Mutating a nanobody against a DUF2190 family protein

The target was a DUF2190 family protein from Alphaproteobacteria.

Target sequence: MKNFIQEGRYLTVPAPYNVEAGDGLQVGQIFGVAAEAALSGDDVDIDTNGAYELDKAPSQAWGLGALVYWDDTNKYCTTTASGNLLIGAATAVVAGGAGDTLGSVRLNGSARANEAV

Starting nanobody, numbered sequentially along the chain like the target: EVQLVESGGGLVQAGGSLRLSCAASGFTGRIRHGTWYRQAPGKEREWVAAILSFDVTHYADSVKGRFTISRDNSKNTVYLQMNSLKPEDTAVYYCNVPSRSLRTISESYWGQGTQVTVSS

Modelled complex:
């Protein structure tokens, strides 16, 4: 293929804020998980696919297969669609207690508009 | 193996302050989440505070404005600064750090607890 550049699962993007390895980040309508630490403005490699443990909105239970969105204001995953970017689906049930702040997400690897407010 | 040790509890008069520490050993990465729970005699364990990635913090209503959670990853330690203590804050305080592994997602690490007693 003369027009093939690379597989599109992994991308290099300018970090939109300081990140550690394993943090979620959003650049425009692209979401991925940082492969390494980076300061804001530095290039960082991200995985746009795969299953990851990510920060979850507290007091919000997830069902298996629930649609998951990234809230780039609060820097966590949520099942609340309004204003947030659809990033994939939950891979496990998570309880809705105030201390239940991690969830497992399979990333969809797609660019999308944020959901309407 | 990860071990959590709480410290900084004690006896204090109402209106006083204490700072609890939760030191982690055997932890190979940065602490991303730290959580404090407490259990008073004869009561169920209740959630107190959490600190998430990006330093996002959350508090139970009963402690909001009085307690502050923080962490220092250079020391693998989570802190709970407790100000304006009340007799109803008397409890054993536990820290919790969730497992990072998907293979053990239902597991988390707990400390043995530290007693806080607030006299009137």
């Amino acid at each position: 293929m003369k027009n093939f550049i690379q597989e599109g699962r992994y991308l290099t993007v300018p970090a939109p804020y300081n990140v550690e390895a394993g943090d979620g980040l959003q650049v425009g309508q692209i979401f991925g998980v940082a492969a390494e630490a980076a300061l804001s403005g530095d290039d960082v490699d991200i995985d746009t696919n795969g299953a990851y443990e990510l920060d979850k909105a507290p007091s919000q239970a997830w069902g298996l297969g629930a649609l998951v969105y990234w809230d780039d204001t609060n820097k966590y995953c949520t099942t609340t669609a309004s204003g947030n970017l659809l990033i994939g689906a939950a891979t496990a049930v998570v309880a809705g207690g105030a201390g239940d702040t991690l969830g497992s997400v399979r990333l969809n690897g797609s660019a999308r508009a944020n959901e309407a407010v | 193996e990860v071990q959590l040790v709480e410290s900084g509890g004690g006896l204090v008069q109402a209106g006083g302050s204490l700072r609890l520490s939760c030191a982690a050993s055997g932890f190979t990465g940065r602490i991303r989440h730290g959580t404090w729970y407490r259990q008073a005699p004869g009561k169920e364990r209740e959630w107190v505070a959490a600190i998430l990635s990006f330093d996002v913090t959350h508090y139970a209503d009963s402690v909001k404005g009085r307690f502050t959670i923080s962490r220092d990853n250079s020391k693998n330690t989570v802190y709970l600064q407790m100000n304006s203590l009340k007799p109803e804050d008397t409890a054993v305080y536990y820290c919790n750090v969730p497992s990072r592994s998907l293979r053990t997602i239902s597991e988390s690490y707990w400390g043995q607890g530290t007693q806080v007693t607030v006299s009137s």

All structures and outcomes here were computed, with each mutation's effect inferred from a prediction rather than measured.

In the first round, Leu52 to Trp with Ser53 to Thr appeared to impair predicted binding severely. In the parent, these CDR2 residues met adjoining needs: Leu52 rested against the target's Thr101, and Ser53 hydrogen-bonded to its Asp55. The mutant could not be placed reliably on the target. Tryptophan may have been too bulky, but the two effects could not be separated.

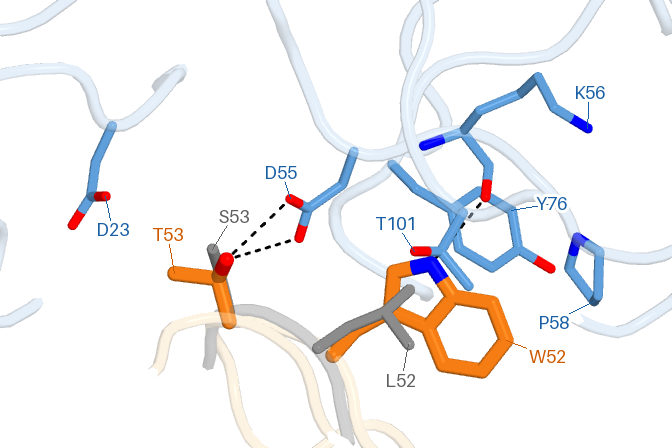
Leu52 to Trp and Ser53 to Thr near Asp55 and Thr101, with old side chains gray, new ones orange and target residues blue. Dashes in these pictures mark polar contacts in a single prediction; the text counts only contacts that most of the models share.

With Arg30 to Ile and Ser53 to Arg in place, the binder was predicted to underperform the parent. Arg30, in CDR1, had formed a salt bridge with the target's Glu20, which isoleucine cannot do. Arginine at 53 suited the nearby acids in charge but was perhaps too long to replace serine. No dependable complex emerged to check either idea.

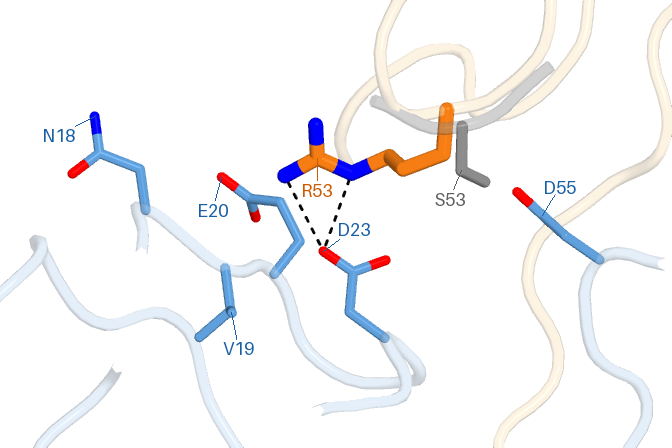
Ser53 to Arg, with the target's Glu20, Asp23 and Asp55.

For predicted binding, Ser53 to Thr with Pro98 to Trp was highly beneficial. Threonine kept serine's hydroxyl, along with the backbone and side-chain hydrogen bonds to the target's Asp55. In CDR3, Trp98 lay against the target's Leu102 as proline had, possibly covering more of that greasy side chain. The binder's Val56 also reached the target's Asn74. Neither mutation could take sole credit, though the result cast suspicion on tryptophan in the first round. This design became the parent.

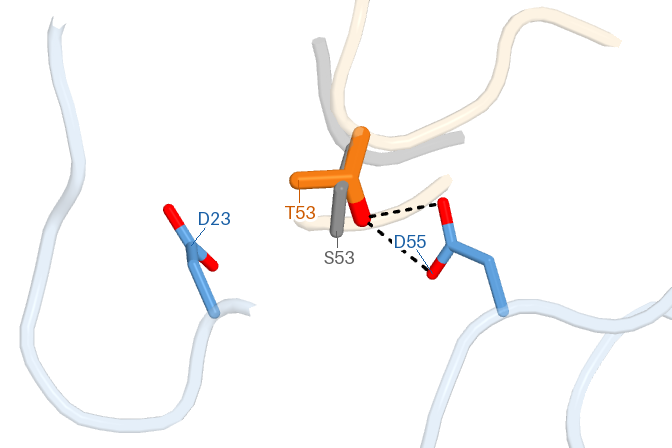
Ser53 to Thr, with the target's Asp23 and Asp55.

His33 to Tyr with Val56 to Ala appeared to weaken modelled binding greatly. His33, in CDR1, had hydrogen-bonded to the target's Asp55 and Thr101 while nestling against its Leu102. Tyrosine's longer reach may not have suited that arrangement, and alanine offered less surface than valine to the target's Asn74. The mutant's position was too uncertain to read contacts from.

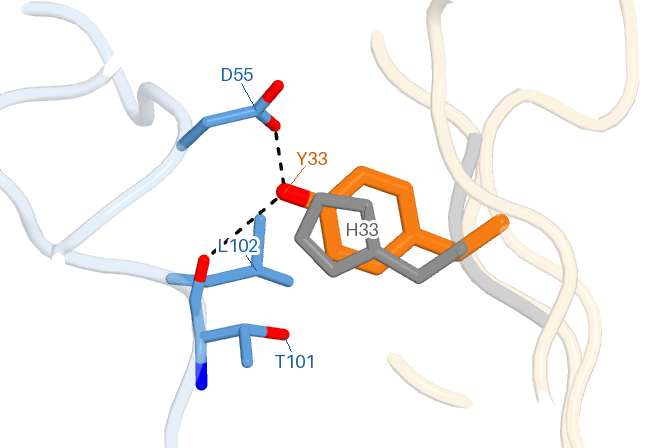
His33 to Tyr, with the target's Asp55, Thr101 and Leu102.

With His33 to Tyr and Phe54 to Leu, the binder was expected to fall far short of the parent. Phe54, in CDR2, had set its ring against the target's Tyr17, Asp23 and Lys75, a patch that leucine would probably cover less fully. Again there was no trustworthy complex, and Tyr33 was the feature shared with the previous round.

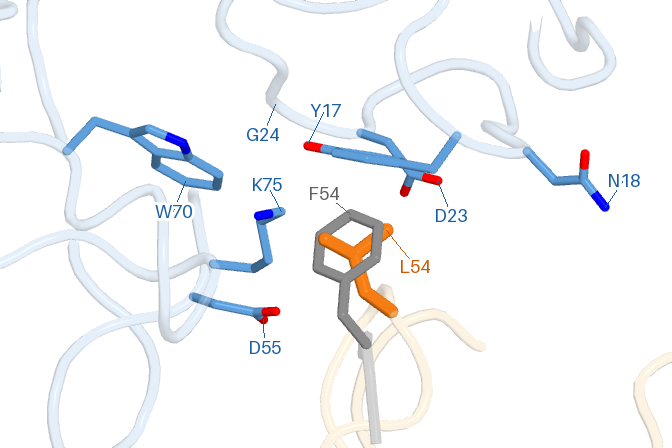
Phe54 to Leu, with the target's Tyr17, Asp23 and Lys75.

Phe54 to Leu with Ser106 to Lys was detrimental to predicted binding. Leu54 still met the target's Tyr17 and Lys75 but lost Asp23. Ser106, in CDR3, had hydrogen-bonded to the target's Glu53 through both backbone and side chain. Lysine, despite its complementary charge, only grazed the target's Gly99, Thr101 and Leu102. The binder's His58 gained contact with the target's Tyr76. That a complex survived with Leu54 pointed further toward Tyr33 as the earlier problem.

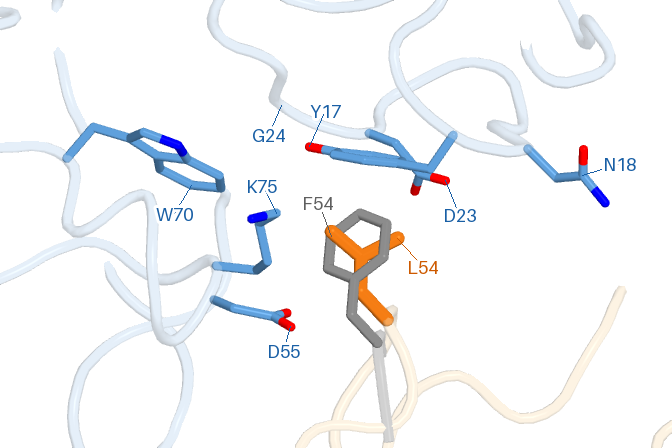
Phe54 to Leu, shown among the target's Tyr17, Asp23, Trp70 and Lys75.

Val56 to Thr with Arg103 to Leu appeared to improve predicted binding. Threonine is shaped much like valine but carries a hydroxyl, and it turned a simple contact with the target's Asn74 into a hydrogen bond to that residue's backbone. CDR3 position 103 made no lasting contact before or after. The new bond was the visible explanation, though an indirect effect of leucine remained possible. Both mutations were carried forward.

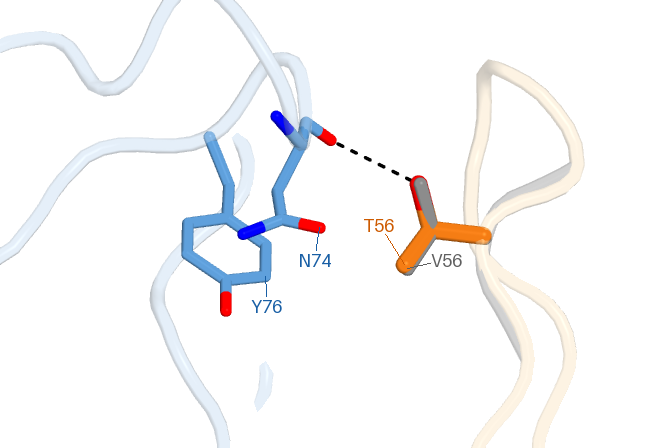
Val56 to Thr, with the target's Asn74 and Tyr76.

With Arg30 to Ser and Ser106 to Trp, the binder roughly matched the parent in predicted binding. Ser30 hydrogen-bonded to the target's Glu20, which arginine had leaned against in this parent. Trp106 traded hydrogen bonds to the target's Glu53 for packing against Glu53 and Leu102. The binder's Arg32 switched its salt bridges from the target's Glu53 and Asp55 to Glu20 and Asp23. Its Thr104 reached the target's Ala21, while its Thr56 lost the bond to Asn74. Gains and losses seemed to cancel, and the parent stayed.

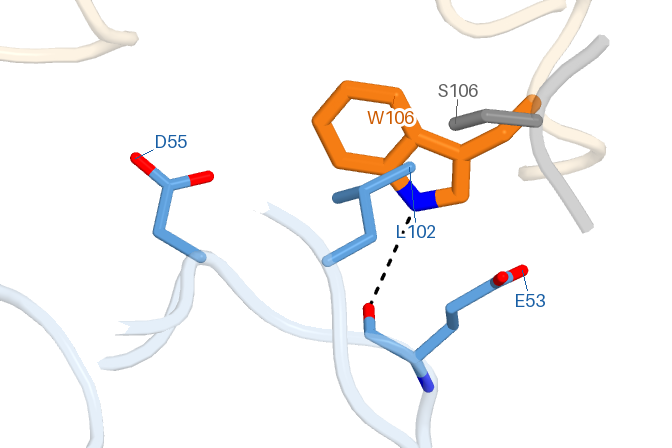
Ser106 to Trp, with the target's Glu53, Asp55 and Leu102.

For modelled binding, Arg32 to Phe with His33 to Arg was very damaging. Phenylalanine gave up the CDR1 salt bridges to the target's Glu53 and Asp55 and merely brushed its Leu102. Arg33 held on to the target's Thr101 and Leu102 and bonded to the Gly99 backbone, but lost Asp55. Moving the positive charge along by one residue thus did not restore the pairing with the acids. The Thr56 hydrogen bond went too, and scattered new contacts did not compensate.

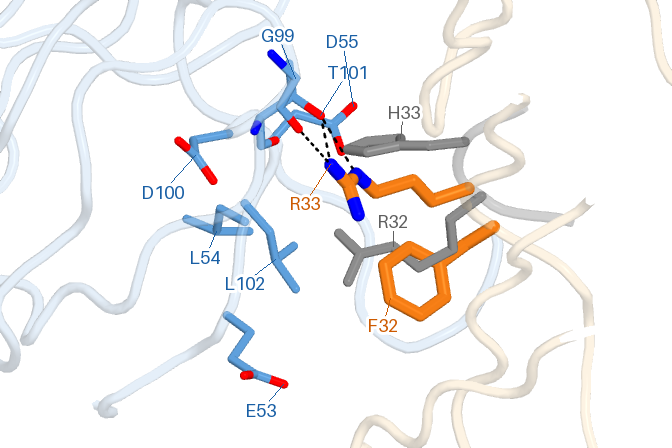
Arg32 to Phe and His33 to Arg, with the target's Glu53, Asp55, Thr101 and Leu102.

Arg32 to Tyr with Phe54 to Tyr appeared to reduce predicted binding sharply. Tyr54 kept phenylalanine's contacts and added a hydrogen bond to the backbone of the target's Gly24. Tyr32, however, found no stable partner, and the binder's Thr56 and Ser106 also lost hydrogen bonds. Removing the charge that faced the target's Glu53 and Asp55 was the likelier cause.

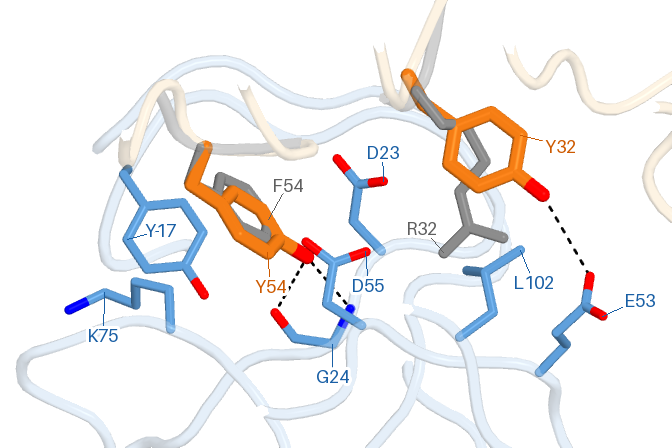
Arg32 to Tyr and Phe54 to Tyr, with the target's Tyr17, Gly24, Glu53 and Asp55.

With Leu52 to Gln and Phe54 to Asn, the binder was predicted to do far worse than the parent. Both mutations replaced a hydrophobic CDR2 side chain with a polar amide, probably a poor exchange for the packing against the target's Thr101, Tyr17 and Lys75. The prediction did not settle on a credible binding position.

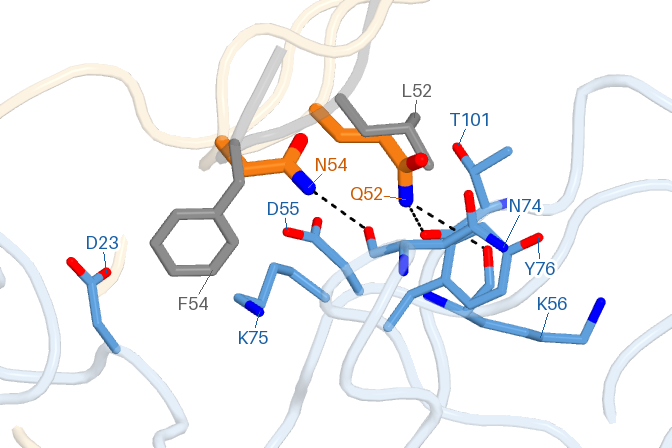
Leu52 to Gln and Phe54 to Asn, with the target's Asp23, Lys75 and Thr101.

His58 to Ala with Ser99 to Ile was beneficial for predicted binding. His58, in CDR2, had rested on the target's Pro58, which alanine scarcely reached, while the binder's Thr56 gained contact with the target's Tyr76. CDR3 position 99 had no consistent partner as either residue. The smaller side chain at 58 may have let CDR2 settle closer, but the contacts did not fully explain the gain. This became the new parent.

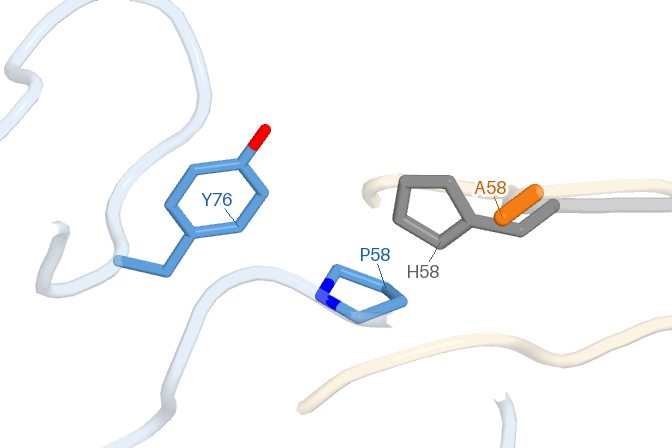
His58 to Ala, with the target's Pro58 and Tyr76.

Thr53 to Asn with Ile105 to Arg appeared to impair predicted binding. Asn53 hydrogen-bonded to the target's Asp23 but abandoned Asp55, which threonine had held through backbone and side chain. In CDR3, Arg105 only skimmed the target's Glu53, as isoleucine had, and formed no salt bridge. The binder's Leu52 picked up the target's Pro58, but the lost grip on Asp55 probably mattered more.

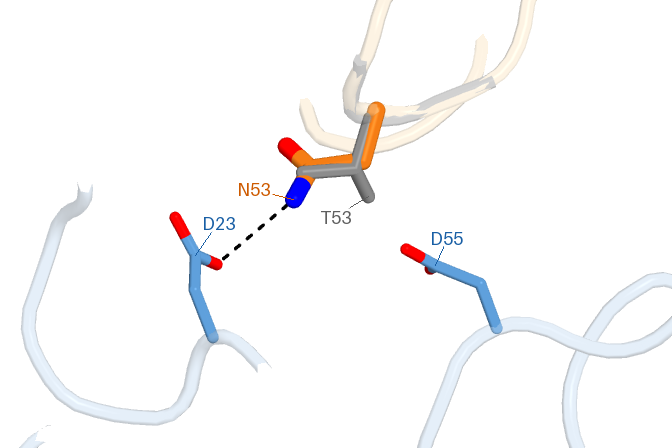
Thr53 to Asn, with the target's Asp23 and Asp55.

With Arg32 to Met and Thr53 to Tyr, the binder was expected to trail the parent badly. Methionine has much of arginine's length without its charge, and tyrosine holds its hydroxyl much farther out than threonine. Both parent residues had engaged the target's Asp55, which may explain why no convincing complex was found.

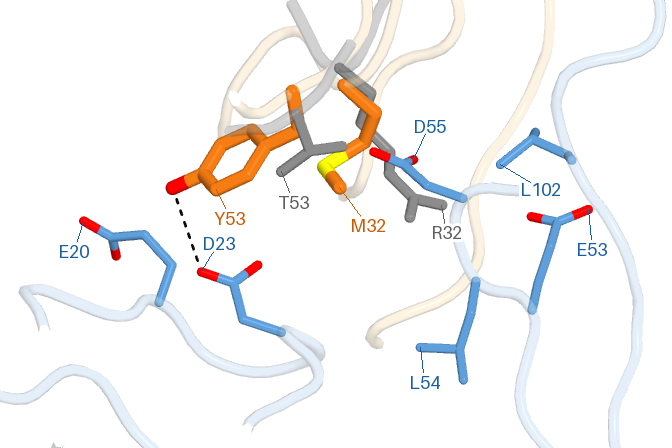
Arg32 to Met and Thr53 to Tyr, with the target's Asp23, Glu53 and Asp55.

For predicted binding, Arg32 to Ser with Ser106 to Asp was strongly detrimental. Ser32 had no steady hold on the target where arginine had made salt bridges. Asp106 kept the backbone hydrogen bond to the target's Glu53 and touched its Leu102, but put a negative charge beside that glutamate. Both mutations likely worsened the charge match, despite a new bond from the binder's Arg100 to the target's Gly22 backbone.

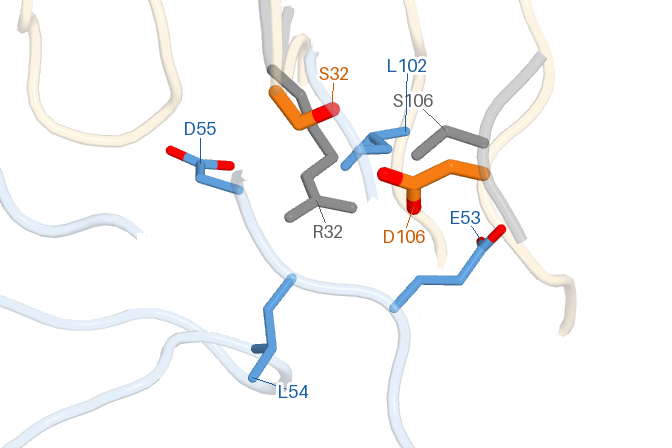
Arg32 to Ser and Ser106 to Asp, with the target's Glu53, Asp55 and Leu102.

His33 to Asp with Ser106 to Thr appeared to cut modelled binding steeply. Thr106 preserved serine's hydrogen bonds to the target's Glu53 and added contact with Leu102. Asp33 still bonded to the target's Thr101, but lost Leu102 and brought a like charge close to Asp55. The binder's Arg32 also lost its salt bridge to Glu53. Repulsion at position 33 was the more plausible culprit.

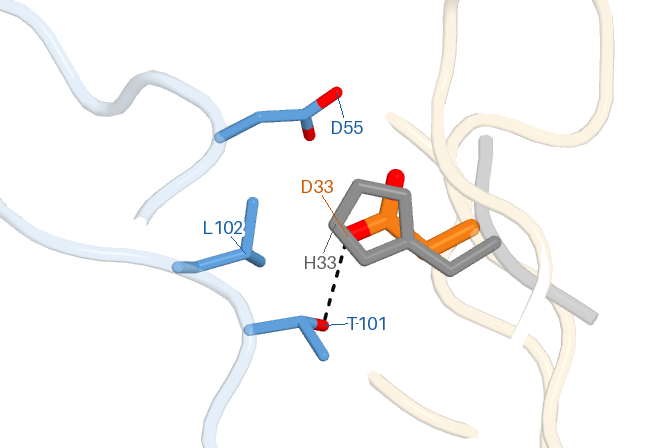
His33 to Asp, with the target's Asp55, Thr101 and Leu102.

The best design came from round twelve and carried Ser53 to Thr, Val56 to Thr, His58 to Ala, Pro98 to Trp, Ser99 to Ile and Arg103 to Leu. It was predicted to bind far better than the starting nanobody, with a confidently modelled interface.

Final sequence: EVQLVESGGGLVQAGGSLRLSCAASGFTGRIRHGTWYRQAPGKEREWVAAILTFDTTAYADSVKGRFTISRDNSKNTVYLQMNSLKPEDTAVYYCNVWIRSLLTISESYWGQGTQVTVSS

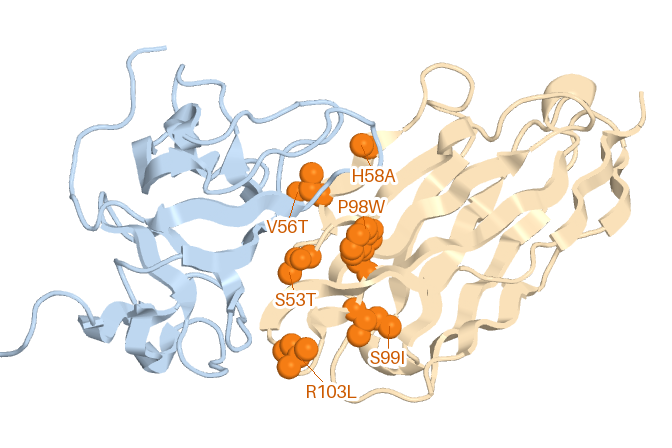
The final complex, with the target pale blue, the binder pale orange and side chains that differ from the start as orange spheres.

The predictions favored a binder built around the target's acidic Glu53 and Asp55. That meant arginine at binder position 32 for salt bridges, histidine at 33 to link Asp55 with Thr101, and small hydroxyl side chains at 53 and 106. Every design that replaced His33 or Arg32 fared much worse, although each carried a second mutation. Around this center, the predictions favored hydrophobic contact: Leu52 against the target's Thr101, an aromatic ring at 54 against its Tyr17 and Lys75, and Trp98 against its Leu102. Threonine at 56 suited the target's Asn74 backbone, while Arg30 and His58 looked replaceable.

The predictions disfavored removing the charge at 32, placing acids beside the target's Glu53 or Asp55, enlarging position 53 beyond threonine, and putting polar amides at 52 and 54 together. New positive charges were no shortcut, since those tried at 33, 105 and 106 formed no salt bridges.